The starting design was a helical minibinder of 88 residues, modelled against thioredoxin from Flavobacterium.

Target sequence: MTKAEIDNYSSILLLISTERCSVCVALDQRLKPWIQEKFPNLEYRKIKLEDFPILRGDLMVFSAPVILLFQNGREVFRKAGVFSLEQTFEEINRSMMG

Starting binder sequence: DEEEELIEFVKELLEDEEFRKLFKKFLKFLESFEENNKEMQSNAFKEFLQYMFEKKGLYEKAELVEKAFSKSDYSLFVKLINIIKKYQ

Here is the predicted structure of the unmutated complex.
């Protein structure tokens, strides 16, 4: 996946992960089914940084987990470090409903 | 030793305008964390340095970054940040 591909989606949510991120596995298990149910036209991708080293600089992401929402090529929000999944769901709702 | 070599290579990076610009953006990335965790910041900085060396094709130096930080707590991160801030 490239930055240009990300920019072509009307909306896309990225979960930035690494090889040994157990928190990322847990987040993916919660995010994926919730998105499929609530927003089936929101593209969801789990990105392992080791597989796409150029994206680190293109997205300015140097840790995991990070959640990014893009709409029409613009970053709407990001969550990094330790964050509430409940608040993340609410931010996705707000961004997709608005 | 690996730490001293890395310090010298980082001083060389400071002469590169692209590195200085991206370092300022990297500092903004660190501020977006919901909690200040020195270990997480150190790991993120390690990844940033590896990215900068890899971008320049300097893969041996990128490997040195991993080796120097693998011994560690966050003391190397603090040293390097202070060095970079002195030269800006």
């Amino acid at each position: 996946m490239t930055k240009a591909e990300i920019d072509n989606y009307s909306s896309i949510l990225l979960l930035i992960s690494t090889e040994r991120c157990s928190v990322c596995v847990a987040l993916d298990q919660r995010l994926k089914p919730w998105i499929q149910e609530k927003f089936p036209n929101l593209e969801y991708r789990k990105i392992k940084l080791e597989d796409f080293p150029i994206l680190r600089g293109d997205l300015m992401v140097f840790s995991a987990p990070v959640i990014l929402l893009f709409q029409n090529g613009r970053e709407v929000f990001r969550k990094a470090g330790v964050f509430s999944l409940e608040q993340t769901f609410e931010e996705i709702n707000r961004s997709m409903m608005g | 030793d690996e730490e001293e070599e890395l310090i010298e290579f980082v001083k060389e990076l400071l002469e590169d305008e692209e590195f200085r610009k991206l370092f300022k953006k990297f500092l903004k990335f660190l501020e977006s964390f919901e909690e200040n965790n020195k270990e997480m910041q150190s790991n993120a900085f390690k990844e940033f340095l590896q990215y900068m060396f890899e971008k320049k094709g300097l893969y041996e130096k990128a490997e040195l970054v991993e080796k120097a930080f693998s011994k560690s707590d966050y003391s190397l991160f603090v040293k390097l940040i202070n060095i970079i801030k002195k030269y800006q």

The binder sat with its second and third helices around the target's F62, a loop residue contacted by the binder's F26, F29, A44, E47, F48 and Y51. The loop between those helices lay along target residues K79 to F83, while the binder's E47 and E54 formed salt bridges with the target's R56.

All structures here were computed, and every change in binding was predicted rather than measured. Each mutant was made from, and compared with, the baseline, the best design up to that point.

## Mutant 1: F26H/M40F/E54L

The binder's F26 had rested on the target's F62, M40 on G81, and E54 had paired with R56. In a word, the prediction for F26H/M40F/E54L was worse. No reliable pose emerged, and the baseline stood. A more polar ring beside F62 or a bulky one beside G81 may have fitted poorly.

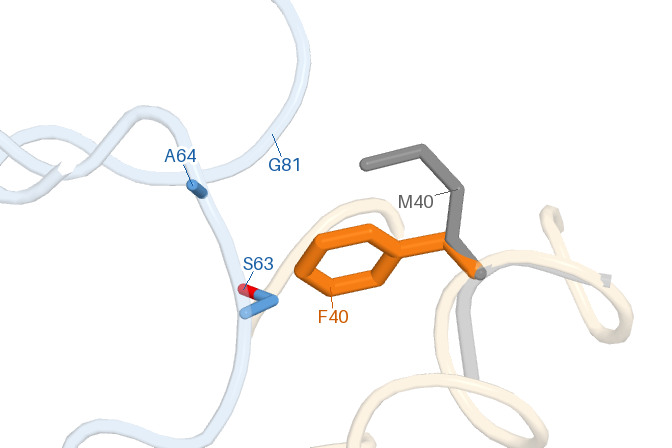
M40F overlaid on the baseline pose near target S63, A64 and G81, with the old side chain gray, the new one orange and target residues blue. These views use one predicted model apiece and draw its polar contacts as dashes; the text counts only contacts that most of the models share.

## Mutant 2: K25R/E35R/F48I

The binder's K25 had touched the target's M60, E35 had touched V82, and F48 had met F62. Upon K25R/E35R/F48I, the complex was predicted to form less readily. Its geometry was uncertain, but branched isoleucine may have been a poor substitute for a flat ring against F62.

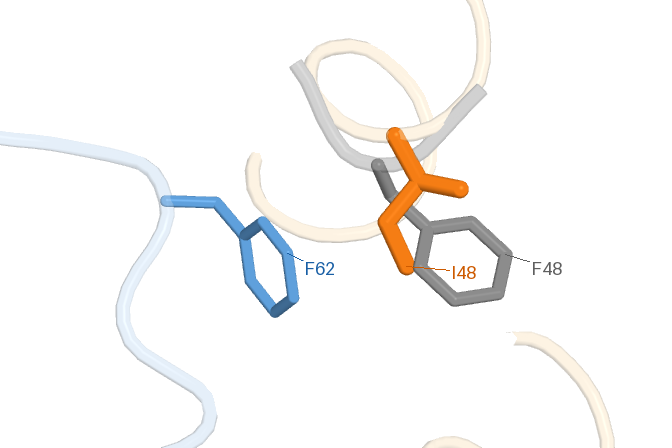
F48I beside target F62.

## Mutant 3: F26L/M40D/E54A

These mutations again replaced the binder's contacts with target F62, G81 and R56, respectively. Introducing F26L/M40D/E54A lowered predicted binding. The model could not place the binder with confidence. Possible costs were the lost ring at 26 and a charge at 40, which would be expensive to shield from water.

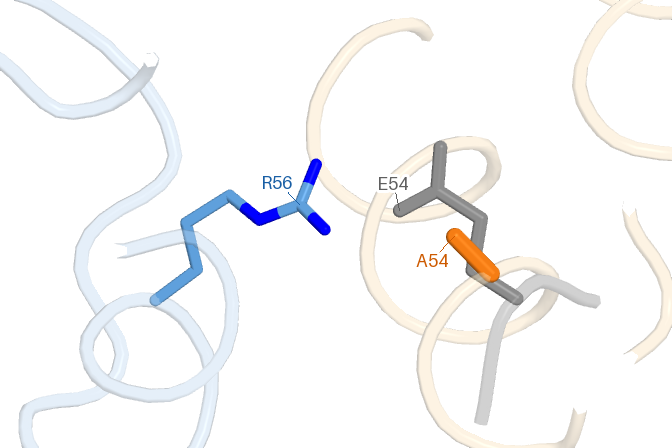
E54A overlaid on the baseline pose, with target R56.

## Mutant 4: E35L/M40H/Y51T

The binder's E35 and M40 had lain against target V82 and G81, while Y51 spanned R56, G57 and F62. The computed verdict on E35L/M40H/Y51T was worse. No dependable arrangement was found. Threonine was probably too short to cover the surface that tyrosine had reached.

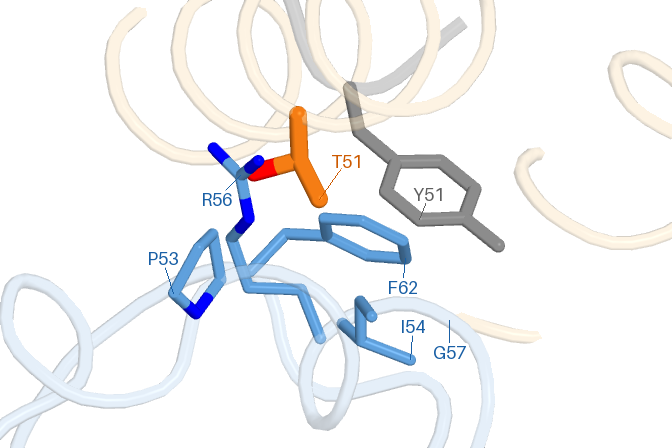
Y51T overlaid on the baseline pose, with target residues including R56, G57 and F62.

## Mutant 5: L22A/F48L/E54D

The binder's L22 had only grazed the target's M60, whereas F48 contacted F62 and E54 paired with R56. With L22A/F48L/E54D, the modelled complex formed less readily. Its pose was unresolved. All three side chains became smaller, which may have loosened packing both within the binder and against the target.

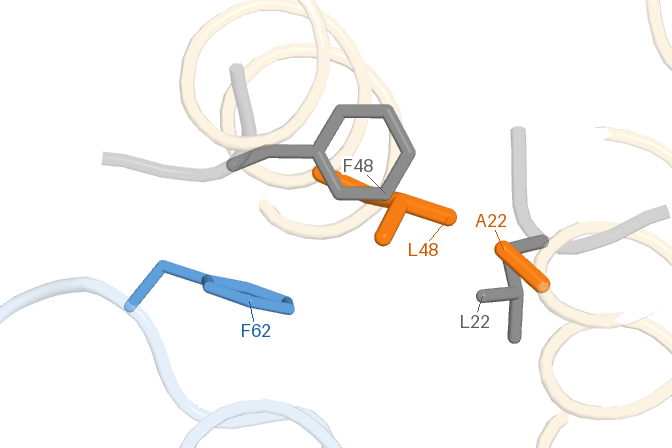
F48L and L22A, with target F62.

## Mutant 6: E35F/A44M/E47Y

The binder's E35 had touched target V82, and A44 and E47 had bordered F62, with E47 also bridging to R56. Introducing E35F/A44M/E47Y reduced the expected binding. No trustworthy pose resulted. Larger side chains at 44 and 47 may have crowded the space that F62 occupied.

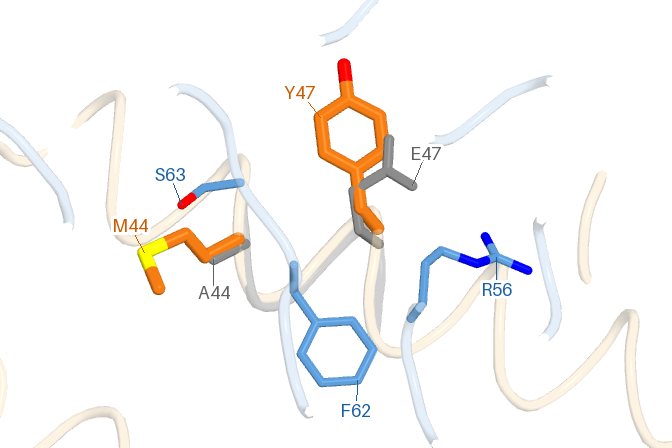
E47Y and A44M overlaid on the baseline pose, with target R56, F62 and S63.

## Mutant 7: F29N/E34S/E47F

The binder's F29 had covered target V61 and F62. E34 had paired with K79 and touched F83, and E47 had met R56 and F62. For F29N/E34S/E47F, the prediction came down to one word: worse. The binder had no well-defined placement, plausibly because a hydrophobic contact and the charge pairing with K79 were given up together.

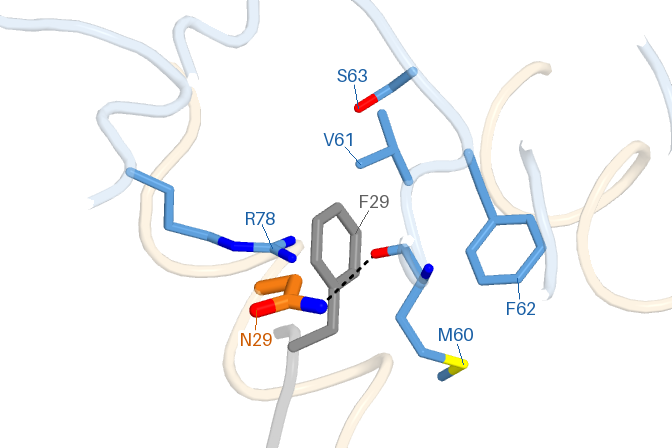
F29N with target M60, V61, F62, S63 and R78.

## Mutant 8: E34D/E47Q/Y51L

The binder's E34 had paired with target K79, while E47 and Y51 both contacted R56 and F62. Upon E34D/E47Q/Y51L, association was computed to be less favorable. The pose remained in doubt. Aspartate kept the charge but shortened its reach, and leucine lacked tyrosine's broad face; either could have mattered.

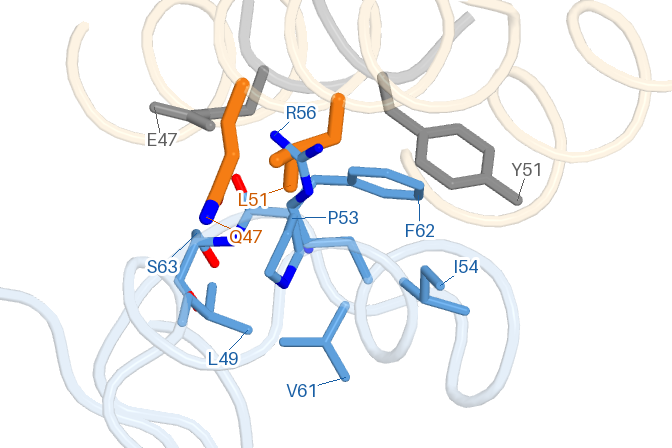
Y51L and E47Q overlaid on the baseline pose, with target residues including R56, V61 and F62.

## Mutant 9: M40S/E47N/Y51W

The binder's M40 had rested on target G81, E47 had met R56 and F62, and Y51 had spanned R56, G57 and F62. Introducing M40S/E47N/Y51W greatly raised predicted binding, and this mutant became the baseline.

S40 only brushed G81. N47 stayed against F62 and hydrogen-bonded to its backbone, and W51 covered the same target residues as tyrosine. The binder's F29 now also reached target V66, R78 and A80. The salt bridges from positions 47 and 54 to R56 were gone, so this pose did not need them. Less bulk at 40, a short amide at 47 and a broader ring at 51 may have allowed closer seating, although their contributions could not be separated.

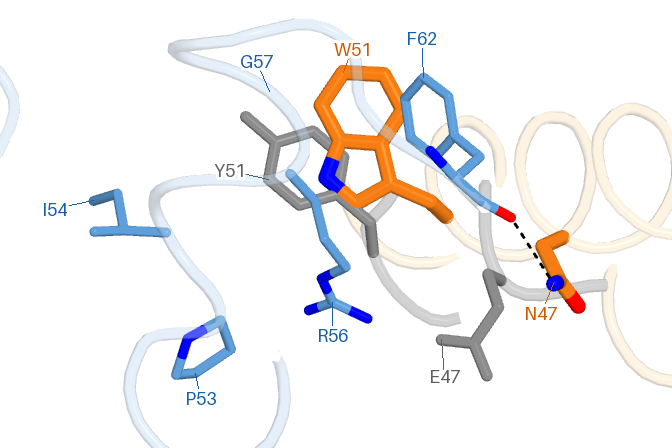
Y51W and E47N, with target residues including R56, G57 and F62.

## Mutant 10: N47I/F48L/W51K

In the new baseline, the binder's N47 bonded to the backbone of target F62, F48 touched M60 and F62, and W51 covered R56, G57 and F62. The predicted result of N47I/F48L/W51K was, in short, far worse. No convincing pose remained. Isoleucine's side chain could not form a hydrogen bond, two aromatic residues were lost, and lysine may have been repelled by R56.

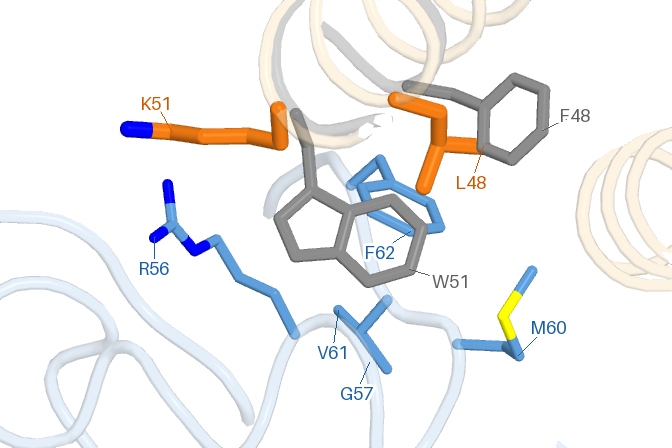
W51K and F48L overlaid on the baseline pose, with target R56, G57, M60, V61 and F62.

## Mutant 11: F33H/E34L/N37V

In the binder's loop, F33 had lain on target A80 and G81, E34 had met K79 and F83, and N37 had touched V82 and hydrogen-bonded to its backbone. Upon F33H/E34L/N37V, the complex was predicted to form far less readily. Its arrangement was uncertain. Leucine and valine could not supply the salt bridge and hydrogen bond that probably held the loop in register.

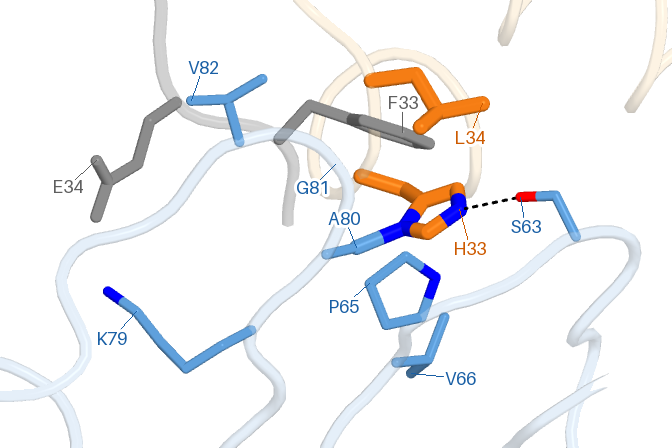
F33H and E34L, with target residues including K79, A80, G81 and V82.

## Mutant 12: E34R/N37L/F48M

The binder's E34 and N37 had made polar links to target K79 and V82, and F48 had contacted M60 and F62. Introducing E34R/N37L/F48M sharply lowered modelled binding. The model settled on no reliable pose. Arginine would have set like charge against K79, while leucine offered the V82 backbone no side-chain partner.

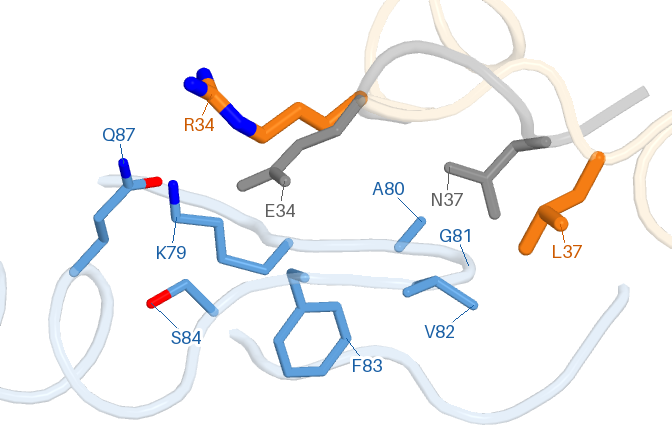
E34R and N37L, with target residues including K79, V82 and F83.

## Mutant 13: N47Y/F48S/W51M

The binder's N47, F48 and W51 had all pressed on target F62, with N47 also bonding to its backbone. Put briefly, N47Y/F48S/W51M was predicted to be much worse. No secure placement was obtained. A ring at 47 apparently could not make up for losing the amide there and the rings at 48 and 51.

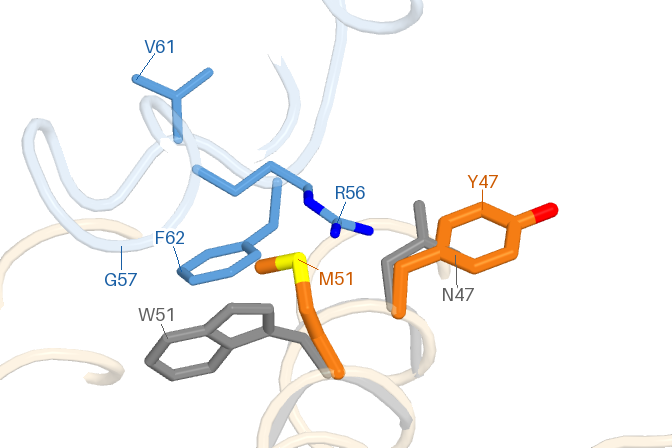
W51M and N47Y overlaid on the baseline pose, with target R56, G57, V61 and F62.

## Mutant 14: F45L/L58E/V78R

The binder's F45 in the third helix, L58 in a loop and V78 in the fifth helix had no persistent contact with the target. Upon F45L/L58E/V78R, the complex was predicted to form more readily, and this mutant became the baseline. The new residues made no steady contact either, so contacts did not explain the gain. An effect on the binder's own fold was possible.

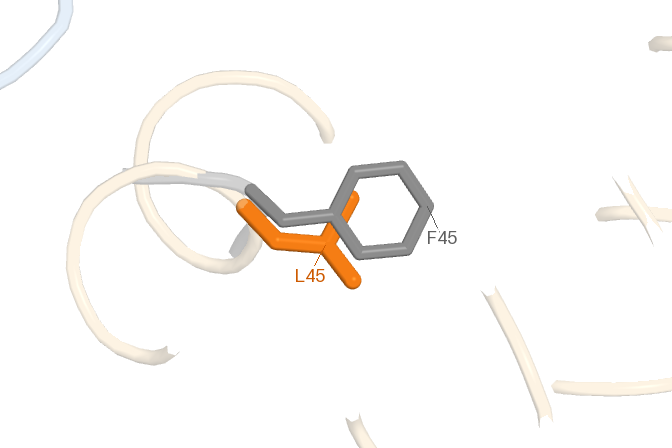
F45L, with no target residue near enough to be drawn.

## Mutant 15: K25I/F29Y/W51Y

The binder's K25 had touched target M60, F29 had nestled among V61, F62, V66, R78 and A80, and W51 had covered R56, G57 and F62. Introducing K25I/F29Y/W51Y cut predicted binding severely. The pose could no longer be trusted. Tyrosine at 29 may have buried a hydroxyl in largely nonpolar surroundings, while at 51 it offered less surface than tryptophan.

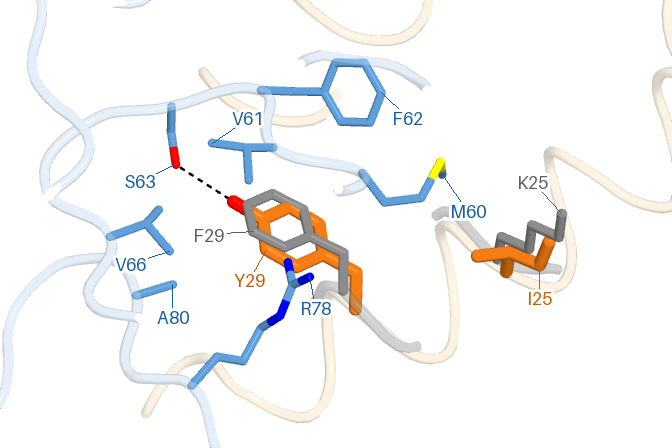
F29Y and K25I, with target residues including M60, V61, F62, V66, R78 and A80.

## Mutant 16: K25H/F29L/S32T

The binder's K25 had touched target M60, and F29 had filled the patch beside F62. S32 had leaned on target R78 and made a backbone-to-backbone hydrogen bond with A80. The computed verdict on K25H/F29L/S32T was far worse. H25 still touched M60, but L29 exchanged all of phenylalanine's contacts for M60 alone. T32 kept R78 and lost the bond to A80. Leucine probably underfilled the patch, and threonine's branching may have disturbed the backbone pairing.

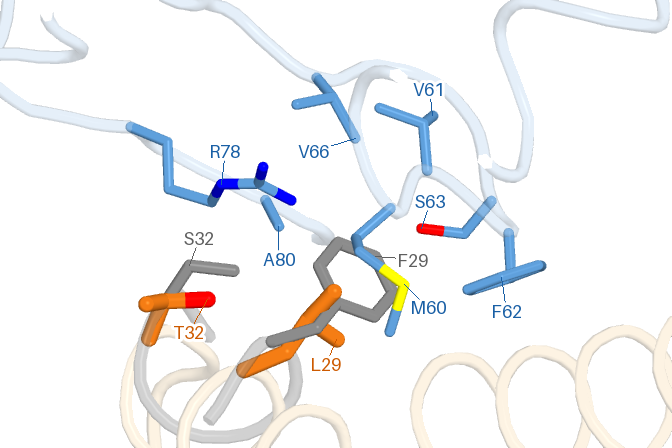
F29L and S32T, with target residues including M60, F62, V66, R78 and A80.

## What the target favored

The best design was mutant 14, which carried M40S/F45L/E47N/Y51W/L58E/V78R. It had a confidently modelled interface and was predicted to bind far better than the start.

Final binder sequence: DEEEELIEFVKELLEDEEFRKLFKKFLKFLESFEENNKESQSNALKNFLQWMFEKKGEYEKAELVEKAFSKSDYSLFRKLINIIKKYQ

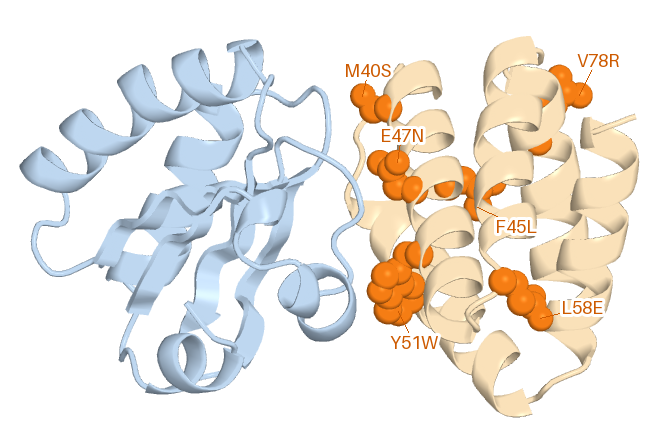
The final complex, with the target pale blue, the binder pale orange and side chains that differ from the start as orange spheres.

Because mutations always came in groups, preferences at single positions remained inferences. The predictions favored an aromatic enclosure for the target's F62: phenylalanine at binder positions 26, 29 and 48, and tryptophan at 51. F29 also reached toward the target's strands, and the binder's K25 and F48 covered target M60. A short amide at 47 suited the F62 backbone, and a small residue at 40 suited the approach to G81.

Along the target's R78 to S84, the predictions favored keeping the binder's S32 paired with the A80 backbone, F33 over A80 and G81, and N37 bonded to the V82 backbone. They also favored glutamate at 34, which paired with K79 and, in the final model, bonded to the S84 backbone.

The changes they disfavored were smaller or more polar replacements for the aromatic residues, bulk at 40, 44 or 47, nonpolar residues at 34 or 37, and positive charge facing the target's K79 or R56. Salt bridges to R56 appeared dispensable when close packing and backbone hydrogen bonds held the interface.